Fitting a nanobody to a surface-adhesin protein E-like domain

A patch of aromatic and aliphatic side chains ringed by polar loops asks two things of a binder. It has to cover the greasy part closely, and it has to offer hydrogen bonds to the polar groups that lose their water along the way. That is the problem posed by this site on a surface-adhesin protein E-like domain-containing protein from an Actinomycetota bacterium.

The target sequence: MVLLLLLVSMNVLAELNKAFESADGFAEWSSVFESVDGNETIYVDFKSIRKIGNNKVELWYLLDFKKTQQSVNYSYLSSVMHDEFDCDKKIIHMLNLSFYSANMRSGEVVWSNSNIKEKPQSIMVGTSTETVFKLACGKK

The starting binder, a 115-residue nanobody: EVQLVESGGGLVQAGESLRLSCAASGSISGVLTWGWYRQPPGKQREGVAAIILGEDIVYAESVKGRFAISKANAKNTVYLQMNSLRPEDTAVYYCKVLLIGGSYWGQGTQVTVSS

Predicted starting complex, target first:
Amino acid sequence: MVLLLLLVSMNVLAELNKAFESADGFAEWSSVFESVDGNETIYVDFKSIRKIGNNKVELWYLLDFKKTQQSVNYSYLSSVMHDEFDCDKKIIHMLNLSFYSANMRSGEVVWSNSNIKEKPQSIMVGTSTETVFKLACGKK
Amino acid sequence: EVQLVESGGGLVQAGESLRLSCAASGSISGVLTWGWYRQPPGKQREGVAAIILGEDIVYAESVKGRFAISKANAKNTVYLQMNSLRPEDTAVYYCKVLLIGGSYWGQGTQVTVSS
Repeated sequence: MVLLLLLVSMNVLAELNKAFESADGFAEWSSVFESVDGNETIYVDFKSIRKIGNNKVELWYLLDFKKTQQSVNYSYLSSVMHDEFDCDKKIIHMLNLSFYSANMRSGEVVWSNSNIKEKPQSIMVGTSTETVFKLACGKK
Repeated sequence: EVQLVESGGGLVQAGESLRLSCAASGSISGVLTWGWYRQPPGKQREGVAAIILGEDIVYAESVKGRFAISKANAKNTVYLQMNSLRPEDTAVYYCKVLLIGGSYWGQGTQVTVSS
């Protein structure tokens, strides 16, 4: 009887462990998008969504991969982004990007930049970026 | 959906130069990495050069000082200038972009360097 209660959901326990395993600063990752081939999953930390000015919000979100991603000098299985959205102008401004050697922001940081010089860019309709934007800005 | 089209490959002699282009269809946003990979005959695909967040550039050690990656944001295009080519640079060259929520590969362009 106790053993059956422990088998309620192995997938639920795995999801909870992922949510807290990478909790550097208590991030709570919620899955919001999965690619058609299932290789890429977007997680959002909804607790990280903050209004930072007129019509602007910021958040932390994570991209997780089933297949190891190869770069020139390193490989990674997850990336963590800190972005600012202008909810009225539909503009993204990337603030922080880190690549991690293991899933769900675990393992080692293999590359990071917290002083991104990229200019803010328009968000294209029908993209995964727009999905994150709509969630962060509370739009349909 | 993003489509990448590579061009600029061909047959050249050792010591010569080629410039590869990779044009993305439509406007793209949320680019995390955009770079070049190559697959030499009988070998696994390997990284050559990449731009990270449009600013940080990394090169494979074997091409440093000879190859230069650049991008033209107004044209949604990334270039690979390949100077002082060697027979060992013979490969199919692929363009790859990683966006938030998706990665995309081009179909490749052949570069052949004869001695």

All structures and effects on binding described here are computed, not measured. Residues are numbered sequentially along each chain, without an antibody numbering scheme.

At the start, the binder's three CDR loops cover target strands bearing Y61, F65, Y76, M81, M94, L97, F99 and W111, while CDR3 also hydrogen-bonds to the target's E40 and Q69. Each step makes one or more substitutions in the incumbent, the best design so far, and is compared with it.

We begin with V31→W in CDR1, and predicted affinity is lower. The valine only grazes the target's M94, and with tryptophan the model cannot place the binder reliably. An indole may be too bulky here, but there are no dependable new contacts to check.

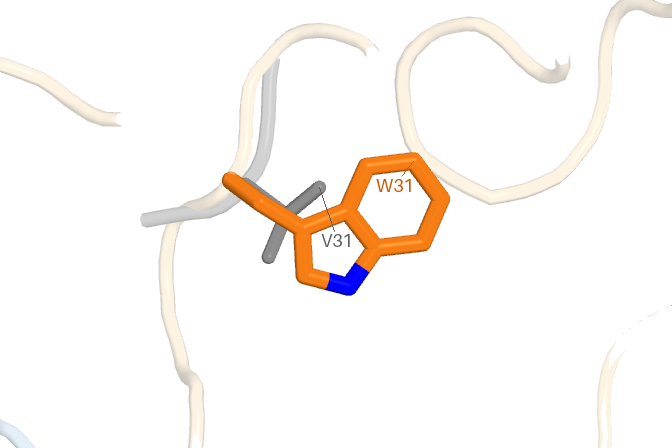
V31→W, with no target residue near enough to draw; close-ups show the old side chain in gray, the new one in orange and target residues in blue. These views use one predicted model apiece and draw its polar contacts as dashes; only those that persist from model to model count as bonds in the text.

The next step, I28→L/S29→D in CDR1, gives much higher predicted affinity. Position 28 stays in light contact with the target's M124. Where serine merely brushed the target, aspartate rests against M124 and T127 and hydrogen-bonds to the M124 backbone, T127 and T129. A carboxylate suits a loop offering backbone NH and hydroxyl donors, so D29 is the likelier cause, though neither substitution is tested alone. Both enter the incumbent.

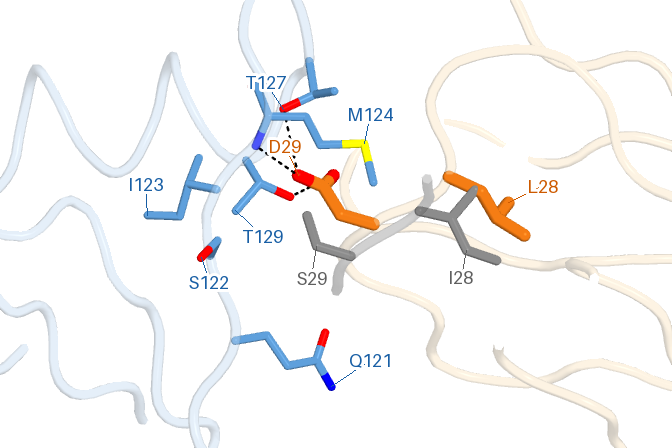
I28→L/S29→D beside target residues Q121 to M124, T127 and T129.

With G101→R in CDR3, predicted affinity is far lower. The glycine backbone hydrogen-bonds to the target's E40, whereas the arginine variant has no trustworthy bound structure. A positive charge near glutamate sounds attractive, but this position probably needs glycine's small size or backbone freedom.

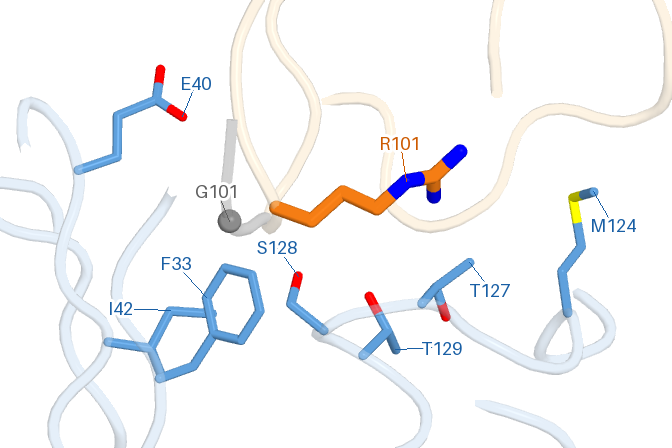
G101→R among target residues F33, E40, I42, M124 and T127 to T129.

E55→A/L98→N lowers predicted affinity. In CDR2, position 55 has no lasting contact as either residue. In CDR3, leucine lies against the target's F65 and Y76, while asparagine only skims Q69 and Y76. An amide may sit poorly beside these rings, but the effect cannot be separated from that of removing the glutamate.

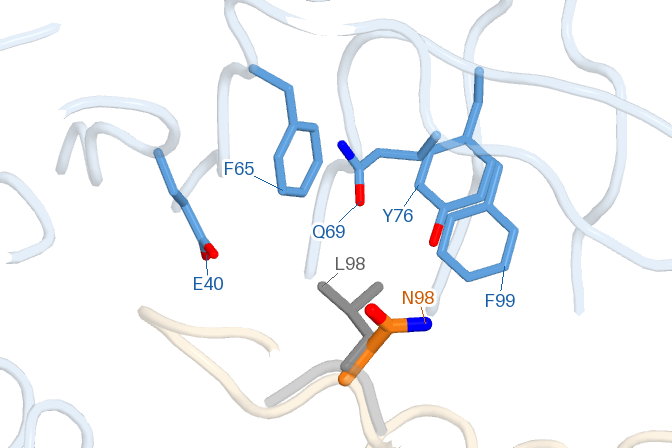
L98→N near the target's E40, F65, Q69, Y76 and F99.

For L53→N/L99→F, predicted affinity is much lower, and no convincing complex emerges. The binder's L53, in CDR2, nestles among the target's M94, L97, I116 and E118, a mostly hydrophobic spot that asparagine would fill poorly. Its L99, in CDR3, only grazes the target's E40 and L63, and might lack room for a ring. Either could be responsible.

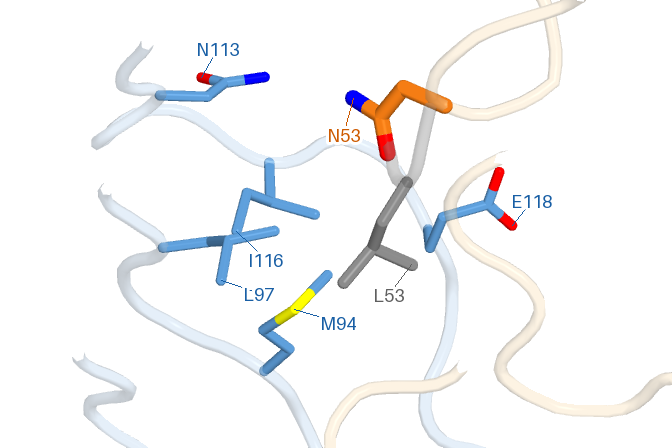
L53→N with target residues M94, L97, N113, I116 and E118.

D56→Y/K96→Y leaves predicted affinity far lower. In the incumbent, D56 of CDR2 leans on the target's W111 and K96 of CDR3 hydrogen-bonds to its Q69. The tyrosines remove two charges and add rigid bulk, but the variant's placement is too uncertain to show which matters.

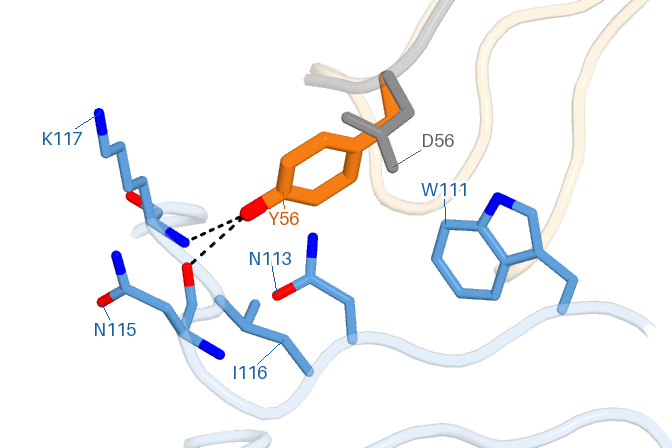
D56→Y near the target's W111, N113 and N115 to K117.

Predicted affinity is also much lower with D56→P/L98→F, and the binding mode is unresolved. Proline could bend CDR2 where it meets the target's W111, and phenylalanine could crowd the space leucine occupies beside the target's F65 and Y76. The pairing leaves both explanations open.

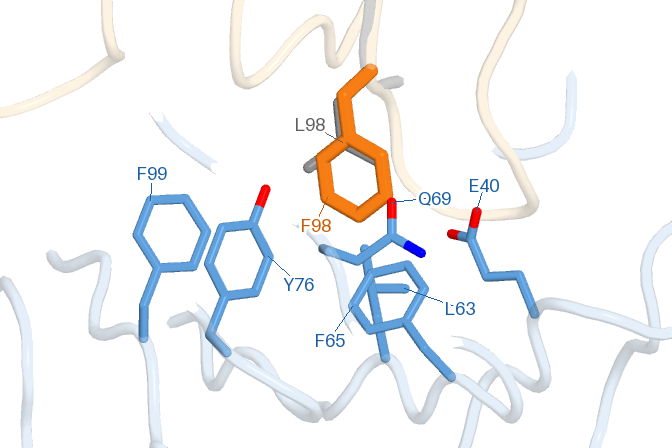
L98→F, overlaid on the incumbent's pose, near target residues E40, L63, F65, Q69, Y76 and F99.

T33→G/I52→L, spanning CDR1 and CDR2, sharply lowers predicted affinity. The threonine sits against the target's F99 and the isoleucine against its W111, and the variant finds no reliable fit. Both original residues branch at the beta carbon, so replacing them may alter local backbone shape as well as the cover over those rings.

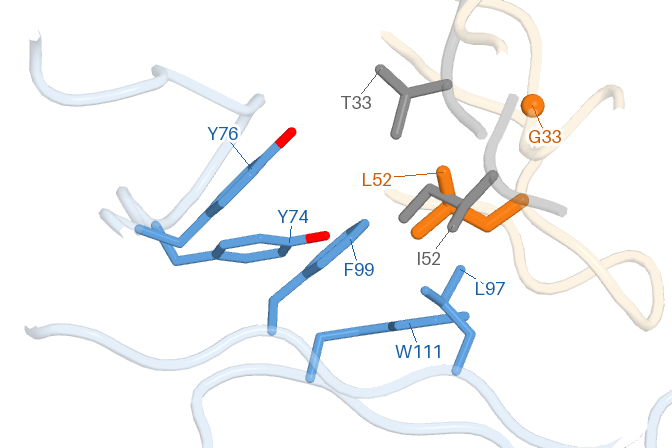
T33→G/I52→L facing the target's Y74, Y76, L97, F99 and W111.

With V58→E in CDR2, predicted affinity is higher. Valine reaches only the target's V72. Glutamate keeps that contact, extends along Y74 and hydrogen-bonds to Y74 and W111. Tyrosine and tryptophan each carry a donor on the ring, which plausibly explains why an acid does well beside them. E58 is carried forward.

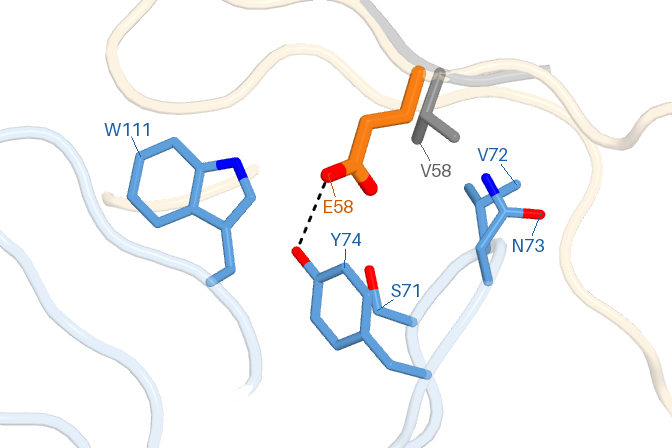
V58→E beside target residues S71 to Y74 and W111.

L98→S leaves predicted affinity essentially unchanged, and the incumbent stays. Serine gives up the contacts with the target's F65 and Y76, while the binder's I100 picks up the target's M81, perhaps in compensation. Losing leucine's contacts is therefore not enough to explain the earlier results with asparagine or phenylalanine here.

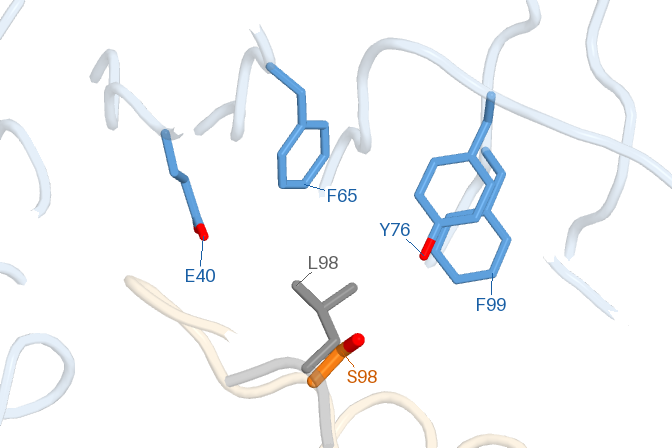
L98→S near the target's E40, F65, Y76 and F99.

I52→P/K96→T has lower predicted affinity. Isoleucine touches both F99 and W111 of the target, but proline keeps only W111, and threonine loses the lysine's bond to Q69. The binder's T33 also leaves the target's F99. Uncovering that ring may contribute, and a new salt bridge from framework K71 to the target's E118 does not make up the difference.

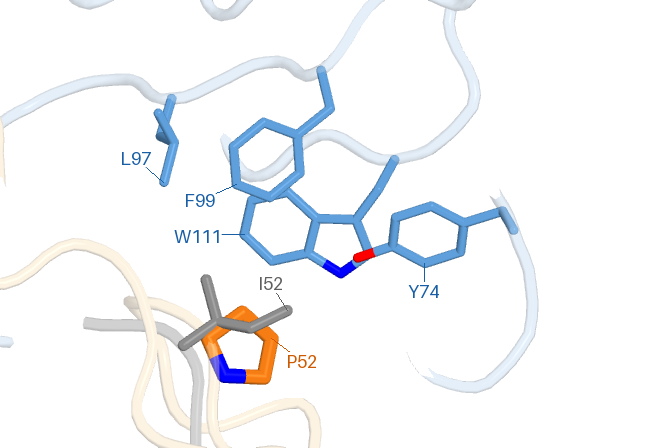
I52→P with target residues Y74, L97, F99 and W111.

Predicted affinity holds about level with A50→E/E58→A in CDR2, so neither is kept. Alanine at 58 still touches the target's V72 but loses the bonds to Y74 and W111. Glutamate at 50 hydrogen-bonds to the target's S71, where alanine had only brushed V72. One polar anchor may be standing in for another.

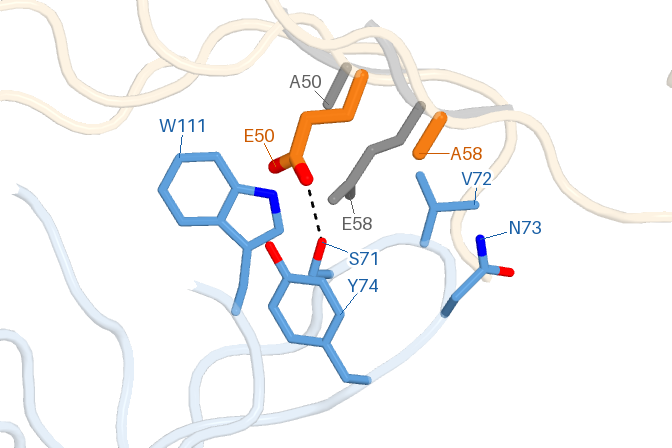
A50→E/E58→A beside the target's S71 to Y74 and W111.

K96→A makes no real difference to predicted affinity and is not adopted. The bond to the target's Q69 disappears, as does the one from framework Y37 to the target's Q70 backbone. These bonds seem dispensable, which suggests that the earlier pairs involving K96 suffered from their other substitution or from the particular residue put at 96.

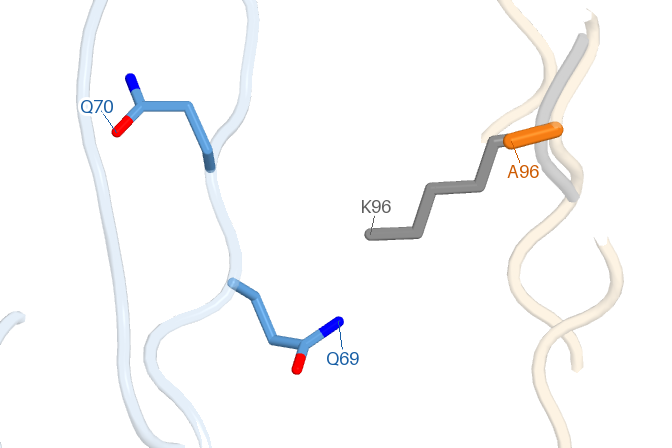
K96→A near target residues Q69 and Q70.

D56→N/G102→A gives higher predicted affinity. Asparagine stays against the target's W111 but lacks the aspartate's hydrogen bond to N113, and alanine in CDR3 keeps the glycine's backbone bond to the target's E40. The contacts do not explain the gain. A neutral amide may be cheaper to bury, or alanine may stiffen the loop. Both substitutions join the incumbent.

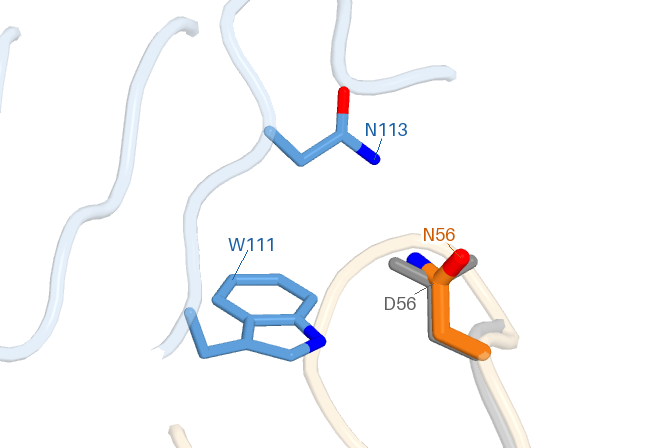
D56→N beside the target's W111 and N113.

After L32→I/L99→V, predicted affinity is about the same. In CDR1, isoleucine keeps leucine's contact with the target's M81 and adds L97 and F99, while valine in CDR3 just grazes the target's E40. Wider contact brings no net benefit, and the incumbent stands.

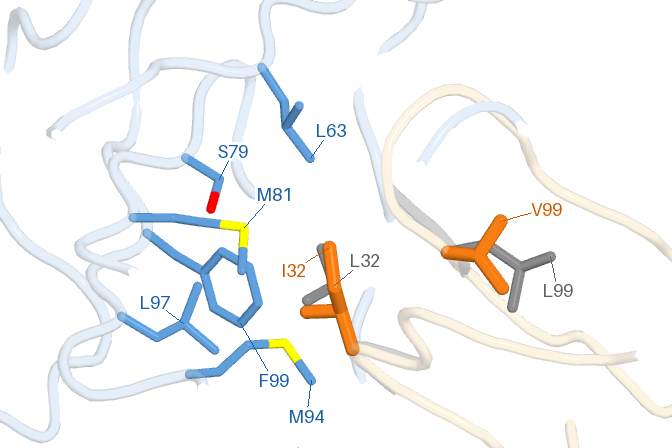
L32→I/L99→V among target residues L63, S79, M81, M94, L97 and F99.

L32→V/S103→N makes predicted affinity far lower. The shorter valine loses the target's M81 and meets F99 instead. In CDR3, asparagine hydrogen-bonds to the target's E40, replacing a bond made by the serine backbone. The binder's D29 and T33 also lose the target's T127 and F99 respectively, hinting that CDR1 shifts, though either substitution could be the trigger.

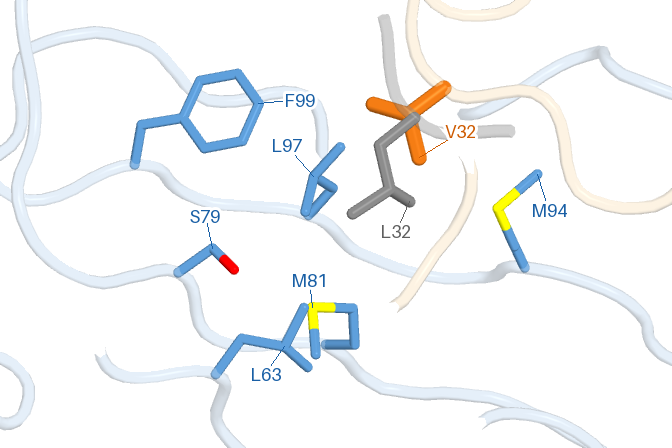
L32→V near the target's L63, S79, M81, M94, L97 and F99.

With D29→G/E58→Q, predicted affinity is much lower. Glycine makes backbone bonds to the target's S122 and T129 but surrenders the aspartate's hold on M124 and T127. Glutamine still lies against the target's V72 and Y74, without the bonds to Y74 and W111. The result fits a role for these carboxylates but does not apportion it.

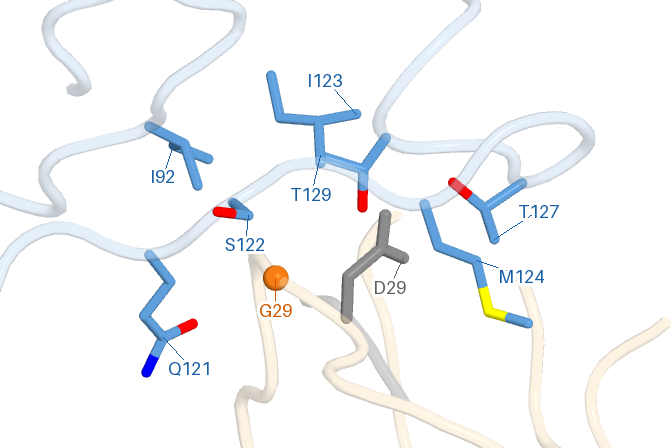
D29→G with target residues I92, Q121 to M124, T127 and T129.

T33→M in CDR1 leaves predicted affinity roughly where it was and is not kept. Methionine retains the target's F99 and reaches Y76, while the binder's E58 loses touch with the target's V72. Position 33 apparently needs neither a hydroxyl nor a beta branch.

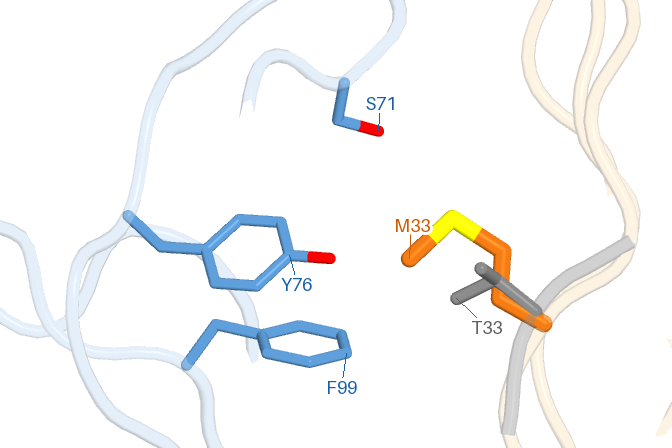
T33→M beside the target's S71, Y76 and F99.

The best design overall carries I28→L/S29→D/D56→N/V58→E/G102→A. Its interface is modelled with confidence, and its predicted affinity is much higher than that of the starting nanobody.

Its sequence: EVQLVESGGGLVQAGESLRLSCAASGSLDGVLTWGWYRQPPGKQREGVAAIILGENIEYAESVKGRFAISKANAKNTVYLQMNSLRPEDTAVYYCKVLLIGASYWGQGTQVTVSS

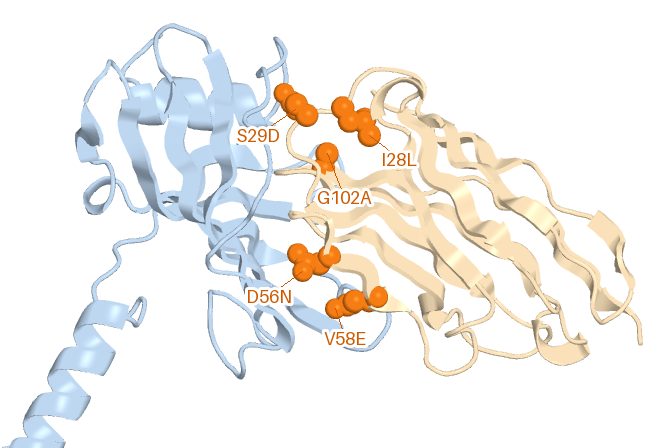
The final complex, with the target in pale blue, the binder in pale orange and side chains that differ from the start as orange spheres.

The predictions favor a binder that covers this target's hydrophobic strands with moderately sized side chains and places acids beside the surrounding hydrogen-bond donors. Aspartate at binder position 29, introduced with L28, suits the target's M124 to T127 loop. Glutamate at 58 suits its Y74 and W111, although glutamate at 50 with alanine at 58 does about as well.

Between those anchors, the favored binder has leucine or isoleucine at 32 reaching the target's M81, threonine or methionine at 33 on F99, isoleucine at 52 on W111, and leucine at 53 among M94, L97 and I116. CDR3 holds the target's E40 through the backbone of G101, A102 and S103, and the pairing of A102 with a neutral N56 is preferred. The binder's K96 and L98 are more negotiable, tolerating alanine and serine respectively.

The clearest things to avoid are tryptophan at binder position 31 and arginine at 101. Paired substitutions also argue, less directly, against prolines in CDR2, new aromatic rings at 56, 96, 98 or 99, a polar residue at 53, shortening 32 or 33, and giving up the acids at 29 and 58 together.